# Reading an antibody interface on a Thiotrichales PH domain

The starting design is an antibody Fv, a paired heavy and light variable domain, set against a PH domain-containing protein from Thiotrichales. All structures and binding changes here come from computation, and none has been observed experimentally.

Target: MTFKFMSEVFYFHFNVHGQRFEVQMERESLLENWFLTVKNTDSKETLASFMGQKTLVPDRQTAETILRQYVKE

Starting design: VH: QVQLVQSGAEVKKPGSSVKVSCKASGGFSDDFDISWVRQAPGQGLEWMGGIIPIFGLFNYAQKFQGRVTITADESTSTAYMELSSLRSEDTAVYYCARLIIVGNFEKAMDVWGQGTMVTVSS VL: QSVLTQPPSVSGAPGQRVTISCTGGNSNSGGGPTFHWYQQLPGAAPKLLIYGNDKRASGVPDRFSGSQSGTSASLAITGLQADDEADYYCQSRNRSVNEEFFGGGTQLTVL

Predicted complex (target, then binder):
Amino acid sequence: MTFKFMSEVFYFHFNVHGQRFEVQMERESLLENWFLTVKNTDSKETLASFMGQKTLVPDRQTAETILRQYVKE
Amino acid sequence: QVQLVQSGAEVKKPGSSVKVSCKASGGFSDDFDISWVRQAPGQGLEWMGGIIPIFGLFNYAQKFQGRVTITADESTSTAYMELSSLRSEDTAVYYCARLIIVGNFEKAMDVWGQGTMVTVSS
Amino acid sequence: QSVLTQPPSVSGAPGQRVTISCTGGNSNSGGGPTFHWYQQLPGAAPKLLIYGNDKRASGVPDRFSGSQSGTSASLAITGLQADDEADYYCQSRNRSVNEEFFGGGTQLTVL
């Protein structure tokens, strides 16, 4: 029986105060936790990273809420 | 005003596990991170890891990766820290603390639980 | 293991000024590291004193102040009082390893 490896990667892009950010959500399979990173896309600096529970749904609203908690005025 | 109330003191044998609870009065919010910090007797503070309960996002200090599990139950507004394969050097007071975002990717621990003494002895 | 270094102890007389240093913070692309300071009274949980390098937490008197320069921070306490006798911890985040770090702590004695 052949096992097929299925990974998922989602990218969400935002522009806040003239700076560009990327929220990436990635996992190796549906059975794995997410790895989530927040990057400044201009400097390429990773600003934060997290593990995420398997049940987390990758959507733009969730990514934006996370980003805006870190990018406060 | 938010208060963090932790479970009571525990005495454990080496090789076992402990699970400490931390209940947040007033519930969780989308800017309400919980961190776990321990303090061995006569020693300093040591960050273990944290969770953002509303999103189920978490991270662990590398030192504890593989032994620590941090979870939360939104319905009871309670966070948990479980430490496995206990050793005598894990004897410490374990604190939960609320992290709030205080500006541009910076977080501070503005509310602390009362602490939970965990003693590991043979 | 802590990457932030504090003196193990400092002392001062009532009314004097003391400072507590914290060294070894990590630079970030947007500038130097950010530090927070905590006070731990005997037998108590830590309490936030200073956040964002120089901002006082609610209820903290203005005789407590913080500053940051390069990869280091300083906590200053003026008008020293007996109930300032406590342990003081700095904290900073290291983005490259995505971890929070505390300094080793400084025991302040008021003589």

Numbering runs sequentially along each chain, and antibody residues are marked heavy or light. The light chain meets the target strand around E45, L47 and S49. Heavy CDR-H2 follows that strand toward Q53 and also covers the helix at I66, while CDR-H3 sits at the helix's end, around target Y70. Each candidate is built from and compared with the baseline, the best design so far.

## Along the target strand

What happens when light R95F puts an aromatic ring in CDR-L3?

Prediction: The mutation is expected to reduce affinity. Phenylalanine still lies against target L47 but cannot form arginine's salt bridge to E45, and light S29 also loses its hydrogen bond to E45. A new bond from light N28 to the target T46 backbone apparently cannot compensate.

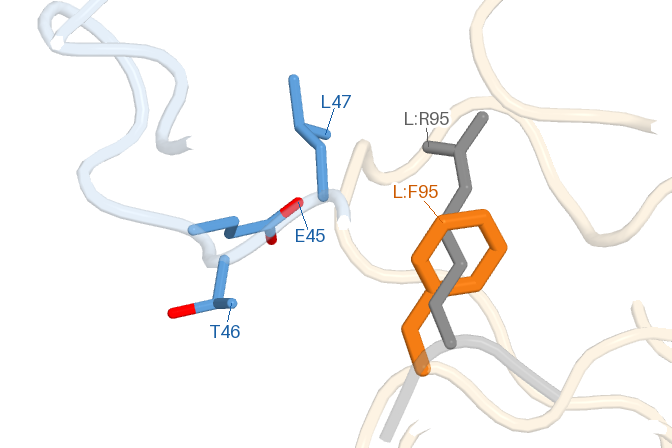
Light R95F beside target E45, T46 and L47, with the old side chain gray, the new one orange and target residues blue. In every panel, a dashed line is a polar contact in that particular model; only those that persist from model to model count as bonds in the text.

How does heavy F58W, a larger ring in CDR-H2, fare?

Prediction: It is predicted to strengthen binding and becomes the baseline. Tryptophan keeps the backbone hydrogen bond to target M51 and the contacts with M51 and G52, then extends to N33 and Q53. That broader coverage plausibly outweighs the lost hydrogen bond between heavy K107 and target Y70.

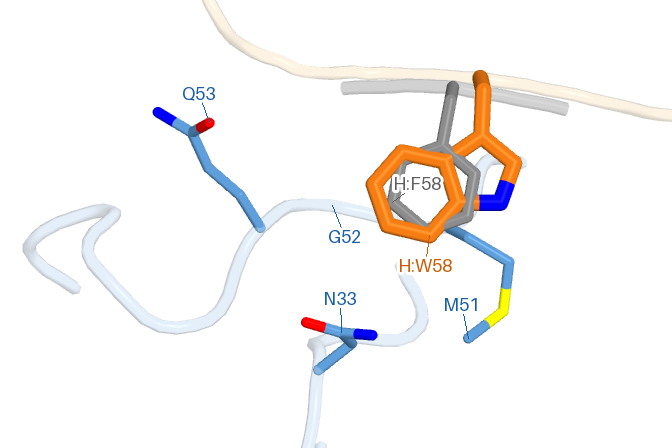
Heavy F58W with target N33, M51, G52 and Q53.

## CDR-H3 and the end of the helix

What follows from heavy N59H+F105N?

Prediction: The pair ranks far worse. Heavy F105 nestles among target F21, L47, Y70 and V71, whereas asparagine keeps only the L47 contact and the backbone bond to Y70. Heavy H59, like its predecessor, merely brushes the strand. Putting a small polar group in a hydrophobic patch is the likelier cause, though neither mutation is tried alone.

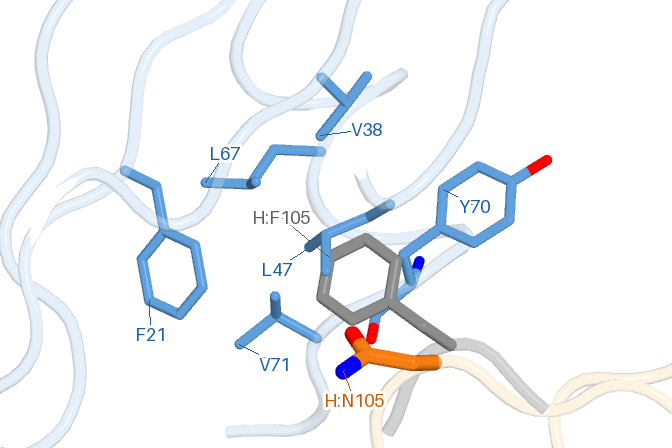
Heavy F105N with target F21, L47, Y70 and V71.

And heavy V102W+K107R, which enlarges both side chains?

Prediction: The modelled interface deteriorates sharply. Tryptophan only grazes target R68, and arginine largely gives up lysine's contact with Y70. Heavy I101 also loses target K72, and heavy F105 loses F21 and L47, suggesting that the added bulk unsettles the loop.

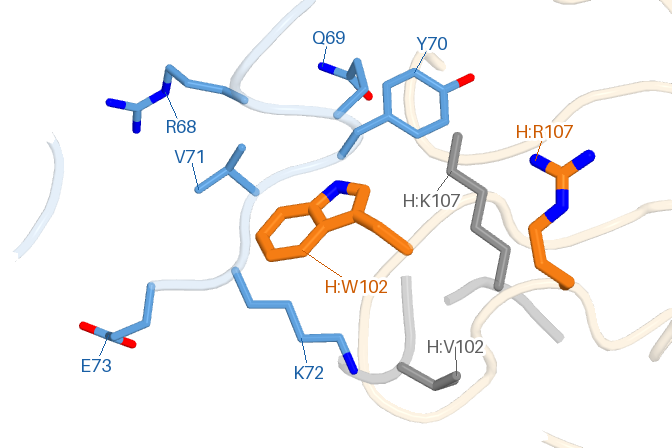
Heavy V102W+K107R beside the target stretch from R68 to E73.

Does heavy I101L, which only moves a branch in the side chain, matter?

Prediction: It is expected to enhance affinity, and the baseline takes it up. Isoleucine touches target Q69 and K72, while leucine touches Y70 and K72. Heavy N104 also gains target V71, although heavy I52 loses F50. Leucine's shape may fit better against the tyrosine ring.

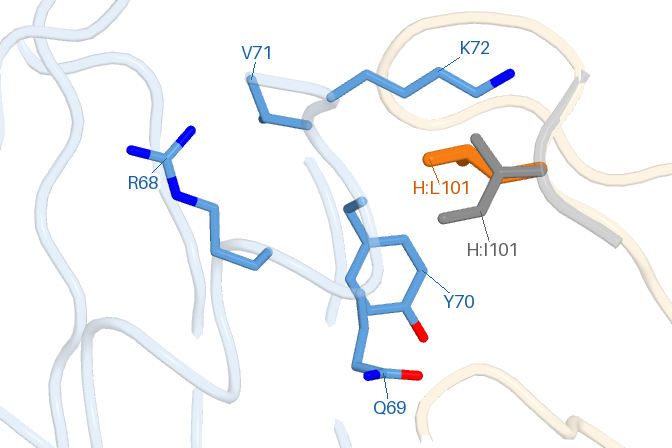
Heavy I101L with target Q69, Y70 and K72.

## CDR-L3 and neighbouring CDR-H3

What does light R93L do?

Prediction: The ranking hardly moves, so the baseline stands. Arginine's hydrogen bond to the target L47 backbone disappears, and leucine finds no lasting partner. Light R95 now bonds to that backbone instead, which may cover the loss.

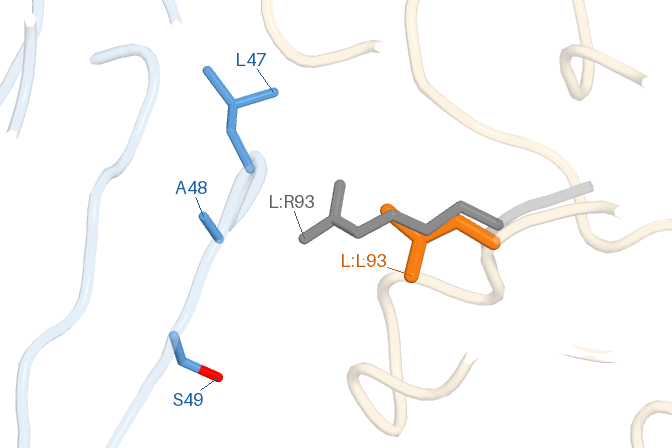
Light R93L near target L47, A48 and S49.

How about heavy N104M, from polar to hydrophobic?

Prediction: Expected affinity stays about the same, and the mutation is not kept. Both side chains rest against target V71, and methionine finds nothing further.

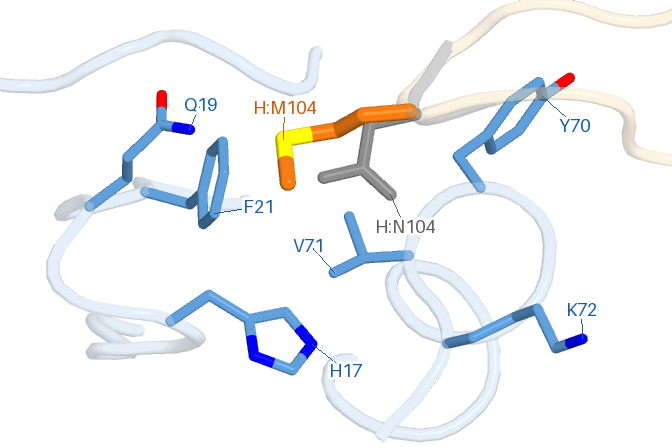
Heavy N104M near target F21, Y70 and V71.

What if light N98G removes a side chain altogether?

Prediction: This is predicted to weaken binding. Asparagine hydrogen-bonds to both the backbone and side chain of target S49, which glycine only skims. Heavy N59 and light S96 pick up bonds to S49, but these seem an incomplete substitute.

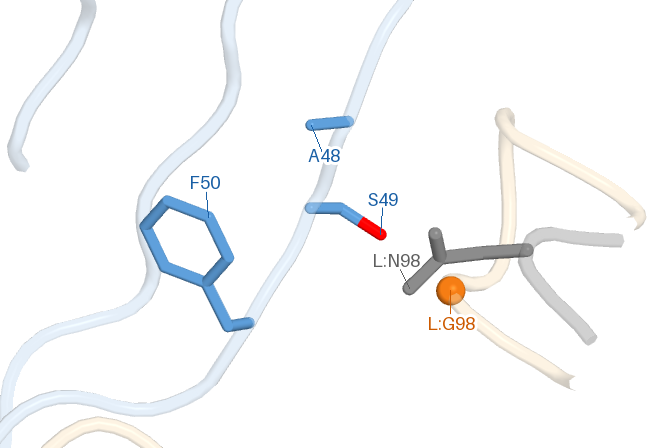
Light N98G with target A48, S49 and F50.

And light N98T at the same position?

Prediction: It ranks about level, and asparagine stays. Threonine preserves the hydrogen bonding to target S49 and adds contact with A48. Taken with the glycine result, this suggests that a small hydrogen-bonding side chain is what counts.

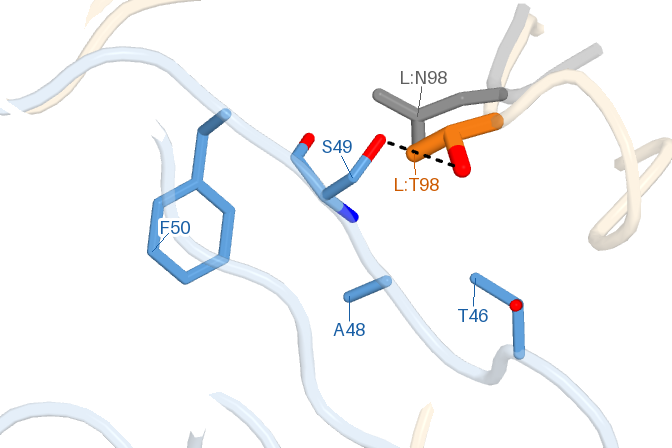
Light N98T with target A48 and S49.

What comes of light V97T+E100H, at positions with no stable target contact?

Prediction: The modelled interface improves, and both mutations enter the baseline. Light T97 just reaches target S49, and light H100 remains out of contact. Elsewhere, heavy I52 regains target F50 and heavy K107 hydrogen-bonds to Q69, while other heavy-chain contacts lapse. The effect may be indirect: the mutated residues' own contacts do not explain it, and neither can be credited alone.

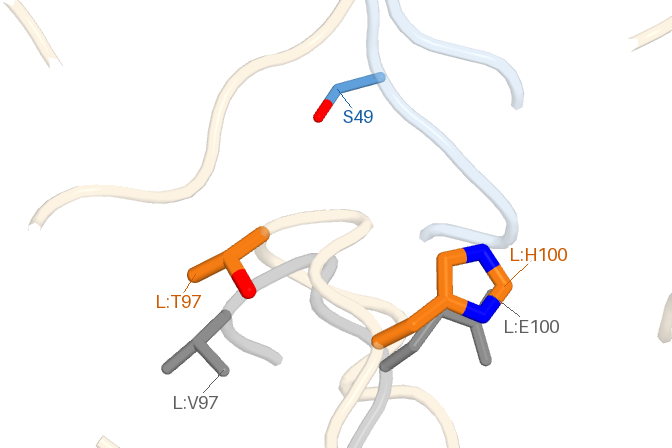
Light V97T+E100H, with target S49.

## CDR-H2 and the surrounding loops

Where does heavy D30E+W58A lead?

Prediction: The combination is expected to hurt. Heavy E30 retains the backbone hydrogen bond to target Q69, but alanine loses all of tryptophan's contacts. Heavy L57 also leaves target L36 and F50, although heavy F55 gains contacts nearby. The missing ring is the probable cause, though it is not isolated here.

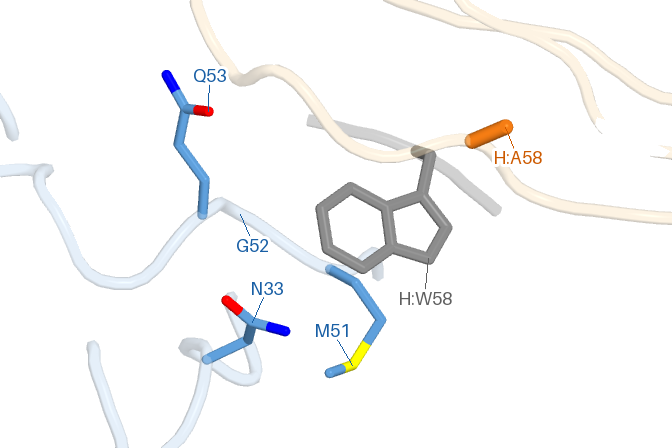
Heavy W58A with target N33, M51, G52 and Q53.

What about heavy L57P?

Prediction: Proline ranks worse. Leucine lies against a hydrophobic cluster of target L36, F50 and I66, while proline contacts M51 instead. Its short, constrained ring probably cannot reach into that cluster.

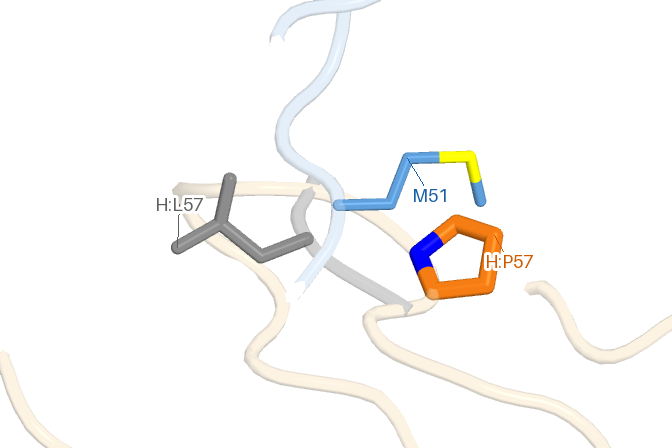
Heavy L57P near target M51, with the old binder laid onto the new pose.

How do heavy N59S + light R95L fare together?

Prediction: They are predicted to weaken binding greatly. Heavy S59 loses a faint contact with target S49. Light L95 keeps target L47 and adds a backbone bond to A48, but forfeits the E45 salt bridge. That echoes light R95F, although the second mutation and shifting heavy-chain contacts may contribute to the larger drop.

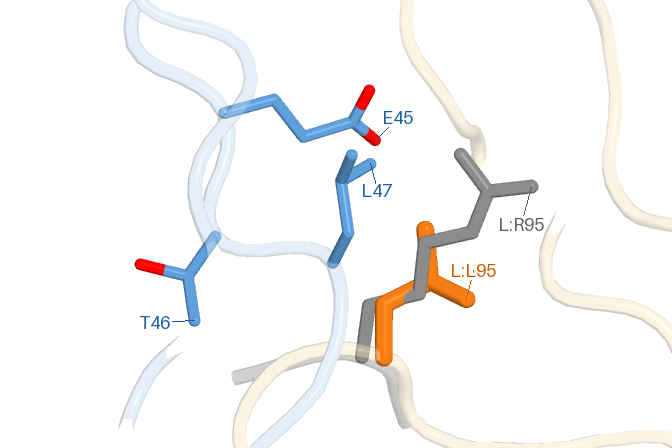
Light R95L with target E45, T46 and L47.

What happens when heavy W58M+F105L trades aromatic rings for other hydrophobic side chains?

Prediction: Affinity is expected to fall. Methionine holds target M51, backbone bond included, but loses N33, G52 and Q53. Leucine holds target L47 but loses F21 and V71. Hydrophobicity without breadth seems insufficient, though each mutation's share is unknown.

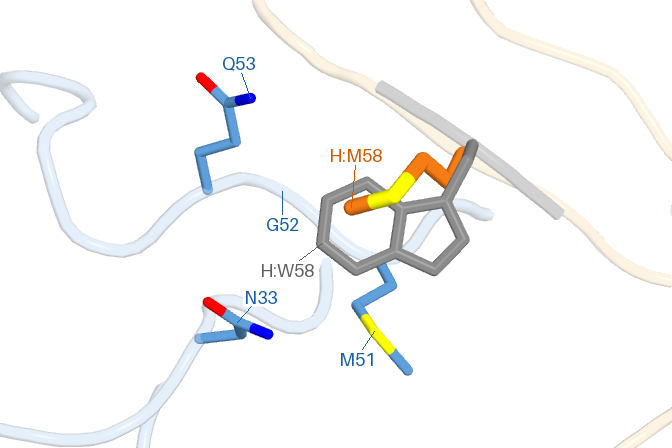
Heavy W58M with target N33, M51, G52 and Q53.

What does heavy D31V+G56D do, removing one negative charge and adding another?

Prediction: The ranking is essentially unchanged, and the baseline remains. Heavy position 31 is peripheral with either residue. Heavy D56 rests against target Q53 in place of glycine's backbone hydrogen bond, and heavy F55 gains target T62 and I66 as light R95 loses L47. These changes may roughly cancel.

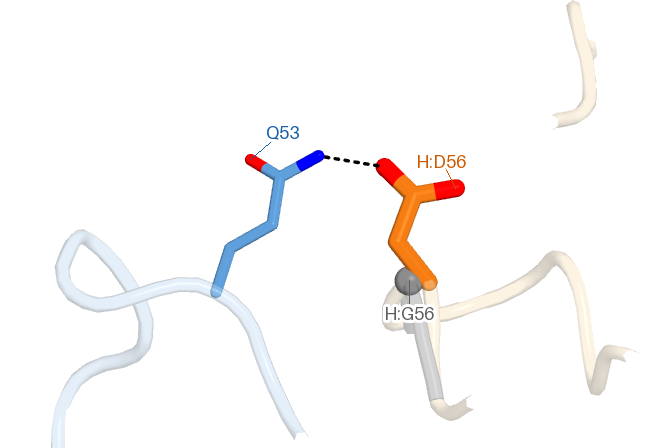
Heavy G56D beside target Q53.

What is the effect of heavy L57H+K107I?

Prediction: This candidate ranks far worse. No reliable binding pose emerges, so its contacts cannot be read. The mutations put a polar ring where leucine meets target L36, F50 and I66, and remove the lysine that hydrogen-bonds to Q69. Either could be responsible.

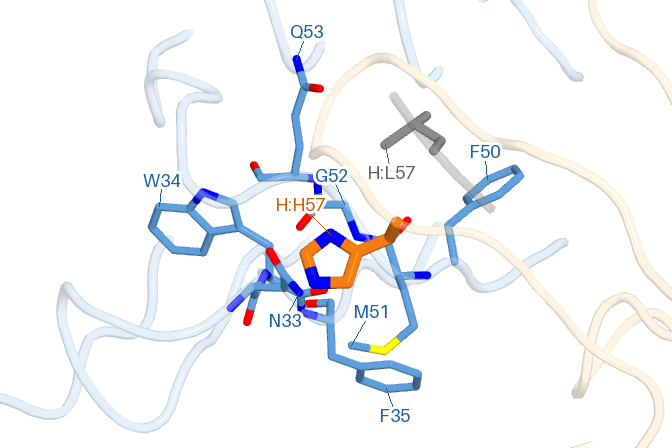
Heavy L57H near target F50, M51 and Q53, with the variant laid onto the earlier design's pose.

How does light S96N, back in CDR-L3, compare?

Prediction: It is expected neither to help nor to hurt appreciably, and is not adopted. Serine and asparagine both only brush target T46 and S49. Light R95 loses its L47 contact with little apparent cost.

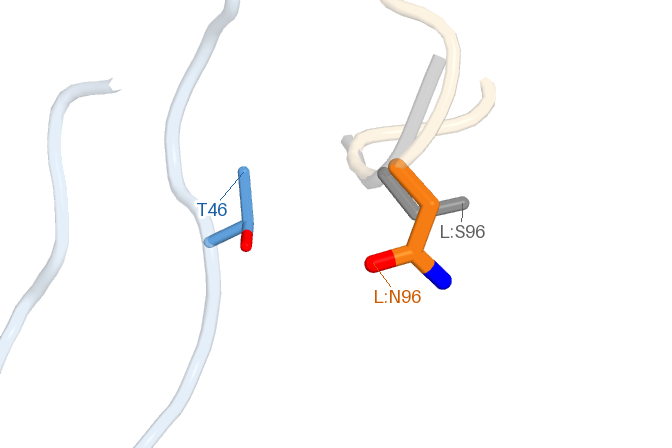
Light S96N near target T46.

## The whole interface

The best design carries heavy F58W+I101L and light V97T+E100H. It ranks far better than the start, and its interface is modelled with confidence.

Final design: VH: QVQLVQSGAEVKKPGSSVKVSCKASGGFSDDFDISWVRQAPGQGLEWMGGIIPIFGLWNYAQKFQGRVTITADESTSTAYMELSSLRSEDTAVYYCARLILVGNFEKAMDVWGQGTMVTVSS VL: QSVLTQPPSVSGAPGQRVTISCTGGNSNSGGGPTFHWYQQLPGAAPKLLIYGNDKRASGVPDRFSGSQSGTSASLAITGLQADDEADYYCQSRNRSTNEHFFGGGTQLTVL

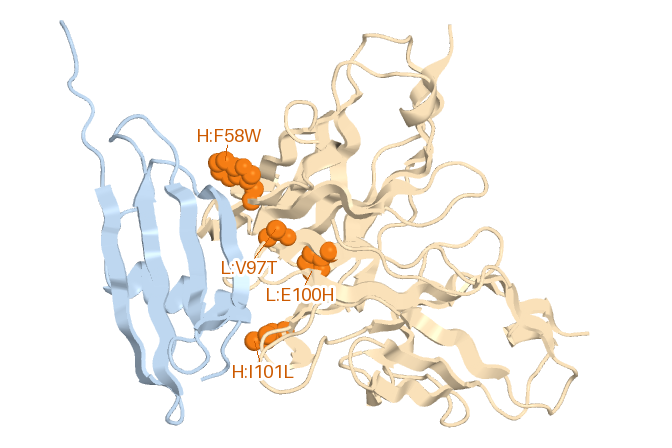
The final complex, with the target pale blue, the binder pale orange and side chains that differ from the start as orange spheres.

What does this target want from a binder? The predictions favor broad aromatics at heavy 58 and 105: tryptophan across target N33 and M51 to Q53, and phenylalanine among F21, L47 and V71. They favor leucine at heavy 57, against target L36, F50 and I66, and at heavy 101, against Y70 and K72.

On the polar side, they favor arginine at light 95 for target E45, and asparagine or threonine at light 98 for S49. Lysine at heavy 107, beside target Q69 and Y70, is worth retaining, though it is only ever changed alongside another position. Light T97 and H100 are supported as a pair, while light 93 and 96 and heavy 104 tolerate the substitutions tried.

The predictions argue against shrinking the aromatics, putting proline or polar groups into the hydrophobic patches, crowding CDR-H3, or stripping away the partners of target E45 and S49.